Biochemist: The target is the Ribonucleases P/MRP subunit Pop8-like domain-containing protein from Arctia plantaginis, or possibly one domain of it: MSSQYYYLDIETSTELNALTVRRSIEVAAKSIFGECGAAELNVDVLRSEGRRALLRVHEEKLRKLWAALTLAASELRVLKHSPSLQALI

The starting design is an 89-residue minibinder: SKEFFQMKVAVLEALQEGDLRKALKHIEDFINNAPLKEEDRARLRKSLAELYDKAEEHEKAGGEGAEARAKAIMLQIVFLLDSIDDALN

In silico complex, binder last:
Amino acid sequence: MSSQYYYLDIETSTELNALTVRRSIEVAAKSIFGECGAAELNVDVLRSEGRRALLRVHEEKLRKLWAALTLAASELRVLKHSPSLQALI
Amino acid sequence: SKEFFQMKVAVLEALQEGDLRKALKHIEDFINNAPLKEEDRARLRKSLAELYDKAEEHEKAGGEGAEARAKAIMLQIVFLLDSIDDALN
């Protein structure tokens, strides 16, 4: 069963590379949803440049991703979101 | 469902803004209009009313510990989204 993607354009509090953004997301998700819940998230960091990053996640996992950012990753903030990658580029 | 997904996005936006009442209003509007069994609707409304009370108590209390208290309520709101999902399926 295929699932649709959703995209988040986020701002970071300092300049972070893609690996650091991914780590921050993983730490936040583990802290809120536990190791198993975080492992199911499967977030892709498509671009990380300056204080902006572009994330891709399966639509059904958006709730967990965004909740984790809000609750446990104050250095990451969603600025824009869309079901269309083109809308964010 | 499309309406459920749109409600989740609106809730997550409101939570990132720190606006607990706005998040709860989105949920309330959805519960009032969604195709739910009446027993599920009544149960969800009770949970919603409890969260409105907690948000009010939080606003009155203010001060020390406010951020942690708000995040605890936000997490309960996120879990309410799971309860609604279960009721729809």

Where does it sit?

Structural biologist: Its helices 1 and 4 lie against a largely helical site. There the target offers nonpolar surface at Y6, L62, W66, A67 and L71, a positive charge at R63, and strand residues R77, V78 and H81. All structures and binding changes here are computed predictions, not observations. Each step makes one or more swaps in the parent sequence, meaning the best design so far.

Biochemist: The first step is F5Y + L15M, in helix 1. F5 rests against the target's Y6, E59 and L62, while L15 grazes its T70. Does this reduce affinity?

Structural biologist: Yes, predicted affinity falls sharply, so the parent sequence stays. Both new residues keep the old contacts, but binder V78 loses target R63 and A67, and binder K8 comes close to R63. Lost packing and repulsion between positive charges may both contribute.

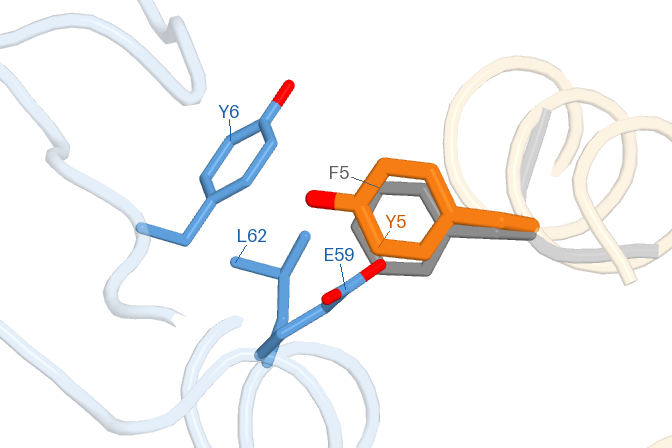
F5Y beside target Y6, E59 and L62, with the old side chain gray, the new one orange and target residues blue. In every panel, a dashed line is a polar contact in that particular model; only those that persist from model to model count as bonds in the text.

Biochemist: Next is E13S + L15Q. E13, in helix 1, lies against target W66 and H81 and hydrogen-bonds to H81, while L15 skims target T70. Is the change favourable?

Structural biologist: No, it is predicted to be strongly unfavourable and is dropped. No reliable binding arrangement emerges. Serine may be too short to reach H81, though I can't separate the swaps.

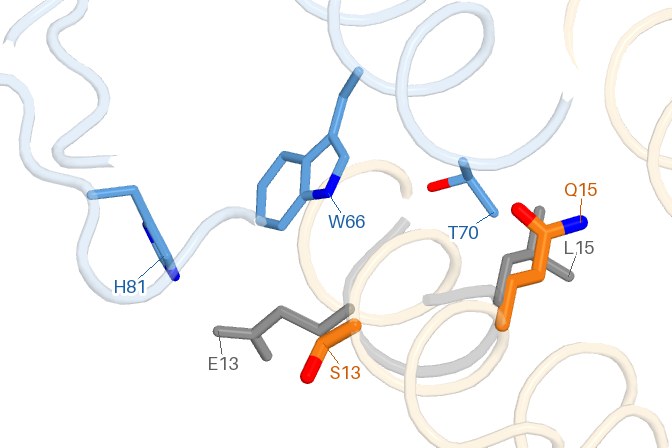
E13S + L15Q overlaid on the parent's pose, with target W66, T70 and H81.

Biochemist: F5L + E13A changes the ring against target Y6, E59 and L62, and the glutamate against target W66 and H81. Does it bind more tightly than the parent sequence?

Structural biologist: No, far less tightly in the prediction, and its placement is uncertain. Leucine lacks the flat aromatic face and alanine's side chain cannot hydrogen-bond, so either loss could matter.

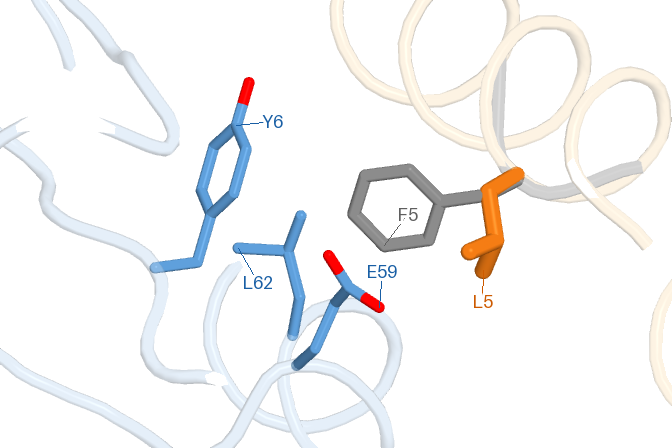
F5L overlaid on the parent's pose, with target Y6, E59 and L62.

Biochemist: In helix 4, the binder's K71 touches the target's L71 and hydrogen-bonds to its backbone. Does K71F reduce affinity?

Structural biologist: Yes, computed affinity drops steeply, with no dependable pose. Phenylalanine might seem a good neighbour for leucine, but its ring cannot donate that hydrogen bond and may be too wide here.

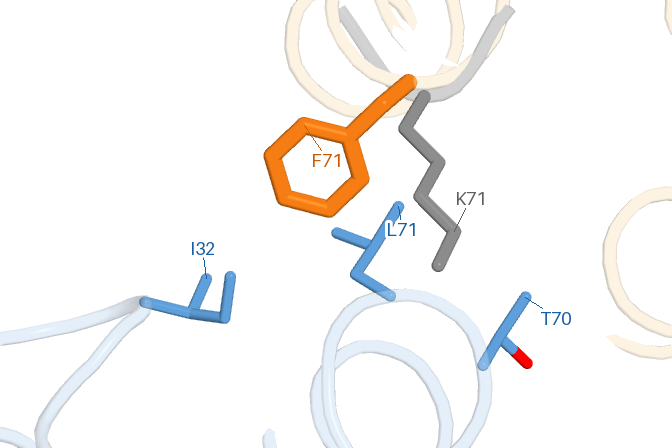
K71F overlaid on the parent's pose, with target I32, T70 and L71.

Biochemist: F5K + E13M again alters the residues facing the target's Y6 patch and its W66 and H81. Is that favourable?

Structural biologist: No, the prediction is highly unfavourable, and the binder's position is unresolved. Lysine could in principle pair with target E59, but probably suits Y6 and L62 poorly. Methionine also gives up the carboxylate that bonds to H81.

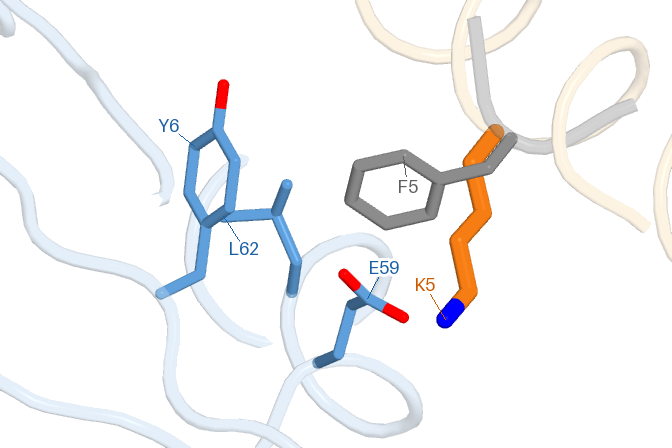
F5K overlaid on the parent's pose, with target Y6, E59 and L62.

Biochemist: E13I + L15T replaces the partner of target W66 and H81, plus the leucine brushing target T70. Is binding tighter?

Structural biologist: No, it is expected to be much weaker, and I can't assign new contacts. Isoleucine cannot keep the hydrogen bond, and both replacements branch near the backbone, which may destabilize helix 1.

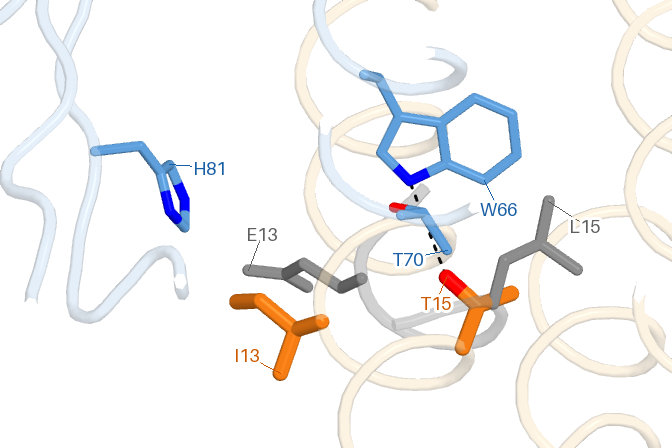
E13I + L15T with target W66, T70 and H81.

Biochemist: L81, in helix 4, leans on target R63. Does L81N reduce affinity?

Structural biologist: Yes, modelled affinity decreases greatly. N81 makes no lasting contact with the target. Arginine has a hydrocarbon stem beneath its charged tip, and leucine probably covers it better than polar asparagine does.

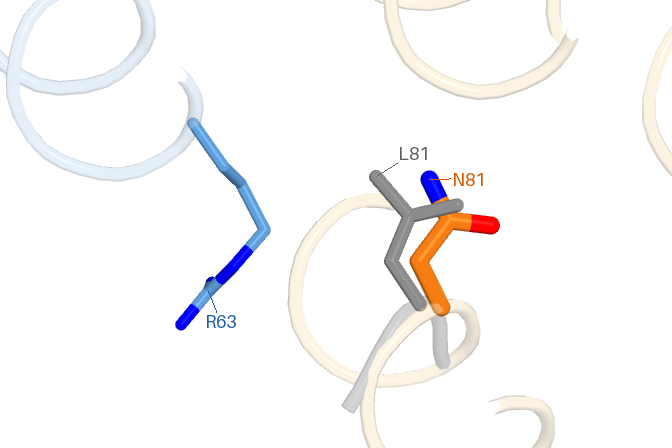
L81N with target R63.

Biochemist: L12, in helix 1, nestles against target R63, W66 and A67. Is L12Y favourable?

Structural biologist: No, it is predicted to be very unfavourable, and no convincing complex forms. Tyrosine's larger ring and hydroxyl may not fit a space that suits leucine.

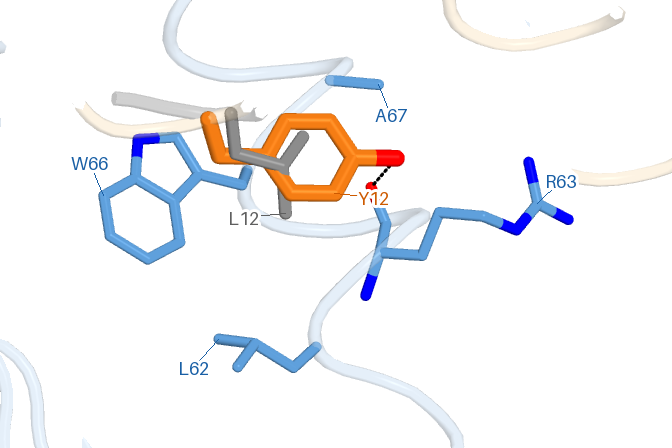
L12Y with target L62, R63, W66 and A67.

Biochemist: Further along helix 1, Q16 touches target R77 and V78, and hydrogen-bonds to the target's W66 and V78 backbone. Does Q16T bind more tightly?

Structural biologist: No, computed binding is far weaker, with no trustworthy pose. Threonine is polar too, but probably lacks the reach to bridge those partners as glutamine's amide does.

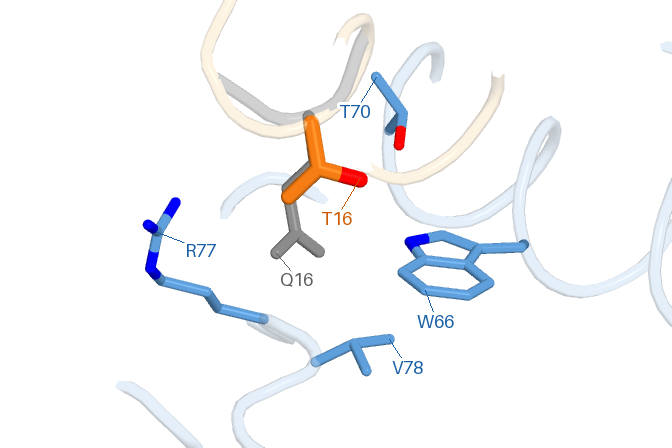
Q16T overlaid on the parent's pose, with target W66, T70, R77 and V78.

Biochemist: F5I + E13A puts isoleucine where the ring meets target Y6, E59 and L62, and trims the side chain at target W66 and H81. Does affinity fall?

Structural biologist: Yes, predicted affinity falls a long way, and the geometry is uncertain. Nonpolar character alone may not suffice at these positions, though E13A could account for the whole loss. The starting design remains the parent sequence.

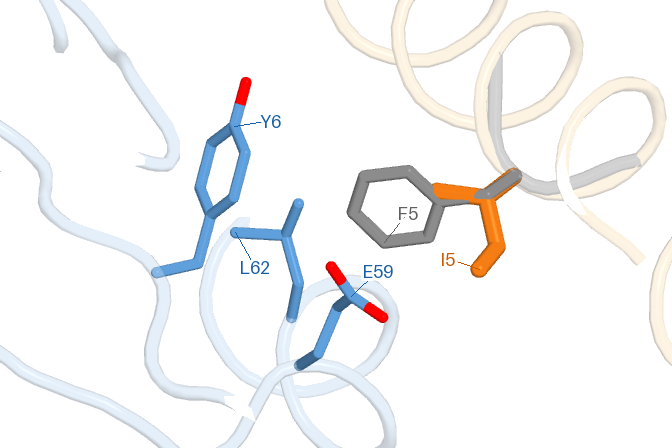
F5I overlaid on the parent's pose, with target Y6, E59 and L62.

Biochemist: A10, in helix 1, has no persistent target contact. Is A10S favourable?

Structural biologist: Yes, it is favourable in the prediction, and A10S joins the parent sequence. Serine makes no persistent contact either, so the contacts don't explain the gain.

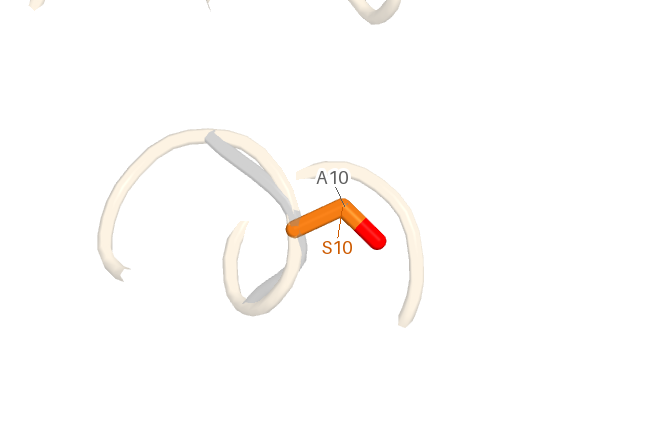
A10S, with no target residue near enough to draw.

Biochemist: D85, in helix 4, doesn't consistently touch the target. Does D85E bind more tightly than the new parent sequence?

Structural biologist: No, about as tightly by prediction, so it isn't kept. Glutamate offers the same charge with more reach but still finds no steady partner.

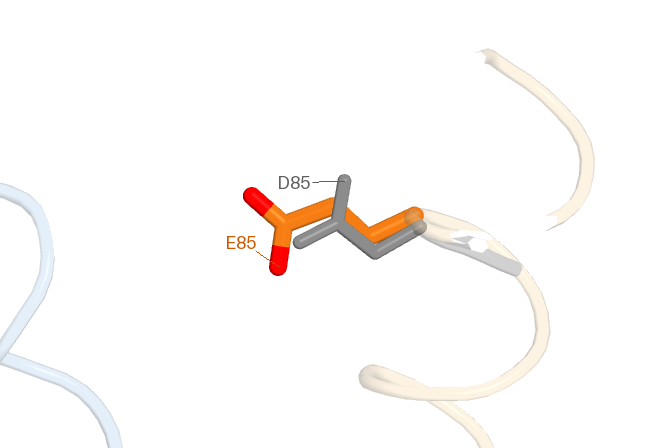
D85E, with no target residue near enough to draw.

Biochemist: K8D + A55V changes helices 1 and 3, where neither old residue holds a target contact. Does it reduce affinity?

Structural biologist: No, predicted affinity increases, and both swaps are carried forward. D8 lies against target R63 and forms a salt bridge with it. Binder F4 now touches R63 too, and binder D85 gains a salt bridge to it, while binder E13 loses its packing against target H81 but keeps the hydrogen bond. Reversing the charge beside an arginine is the likeliest explanation. V55 doesn't engage the target, but an indirect contribution remains possible.

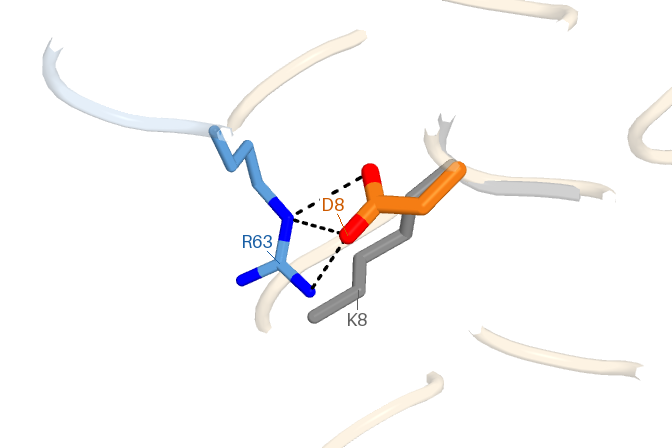
K8D with target R63.

Biochemist: With D85 now paired to target R63, is D85E favourable?

Structural biologist: It is predicted to be neutral, so D85 stays. E85 keeps the salt bridge, suggesting that either length of acid can reach.

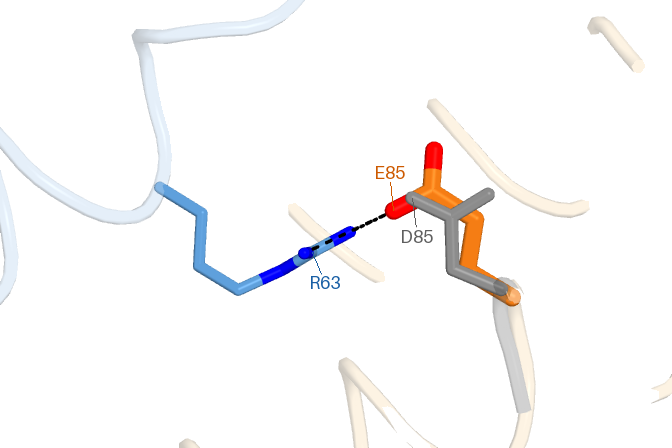
D85E with target R63.

Biochemist: S10G + D85E changes that same partner of R63 along with the serine, which has no regular target contact. Is binding tighter?

Structural biologist: No, modelled binding is about the same, and neither swap is kept. E85 still pairs with R63, and G10 stays out of the interface. Glycine's tolerance suggests that the serine hydroxyl isn't essential.

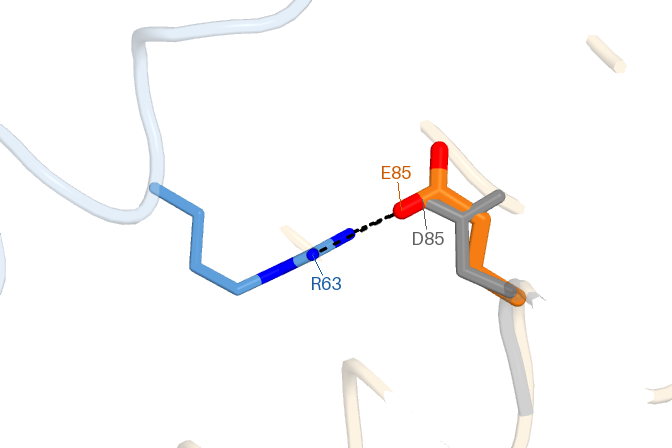
The D85E swap of this pair, with target R63.

Biochemist: D8 sits against target R63 and forms a salt bridge with it. Does D8E reduce affinity?

Structural biologist: No, computed affinity seems steady, and D8 stays. E8 preserves both interactions, and binder D85 adds packing against R63. Charge appears to matter more here than exact length.

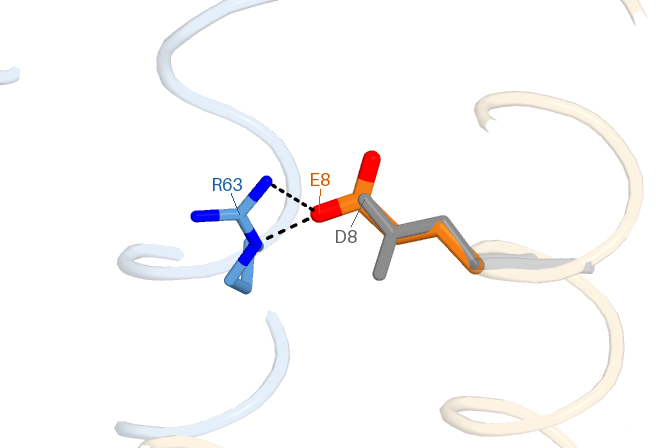
D8E with target R63.

Biochemist: D85A removes the carboxylate through which D85 pairs with target R63. Is it favourable?

Structural biologist: The prediction is neutral, leaving the parent sequence unchanged. A85 only grazes R63. That salt bridge seems dispensable, perhaps because binder D8 and D82 already balance the arginine's charge.

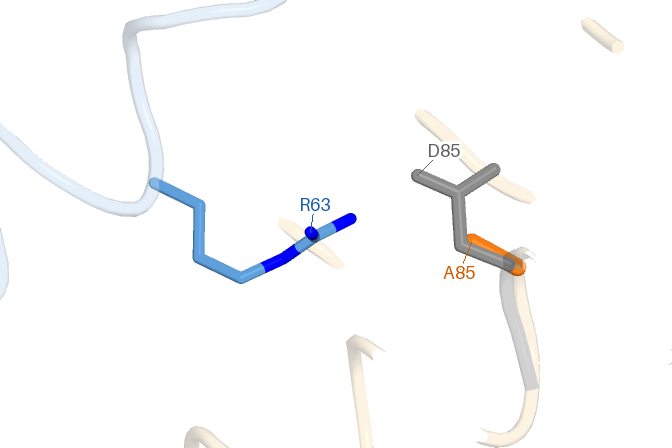
D85A with target R63.

Biochemist: Which design comes out best overall?

Structural biologist: The one carrying K8D + A10S + A55V, which has a confidently modelled interface and is predicted to bind far better than the start: SKEFFQMDVSVLEALQEGDLRKALKHIEDFINNAPLKEEDRARLRKSLAELYDKVEEHEKAGGEGAEARAKAIMLQIVFLLDSIDDALN

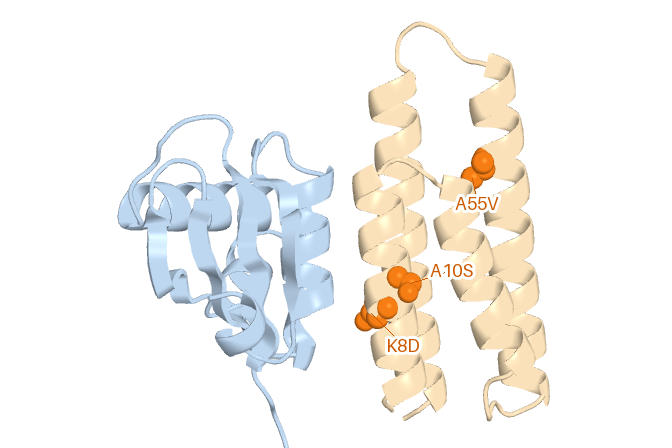
The final complex, with the target pale blue, the binder pale orange and the side chains changed by K8D + A10S + A55V as orange spheres.

Biochemist: So what does this target want from a binder?

Structural biologist: The predictions favour surrounding target R63 with both acidic and nonpolar side chains. On the binder, that means aspartate or glutamate at position 8 alongside D82, with F4, L12, V78 and L81 supplying the packing. Position 85 is forgiving, accepting either acid or alanine.

Elsewhere, they favour polar side chains long enough to reach their partners: binder Q16 for the target's W66 and V78 backbone, and binder K71 for the backbone of target L71. Binder M74 and L75 also cover that leucine, though they are never varied. Keeping the binder's aromatic F5 against target Y6 and L62, and its E13 against target W66 and H81, looks prudent, although neither is swapped alone.

The changes to avoid in the binder, on these predictions, are bulky rings at 12 or 71, a shorter side chain at 16, a small polar one at 81, and probably a positive charge at 8, beside the target's arginine.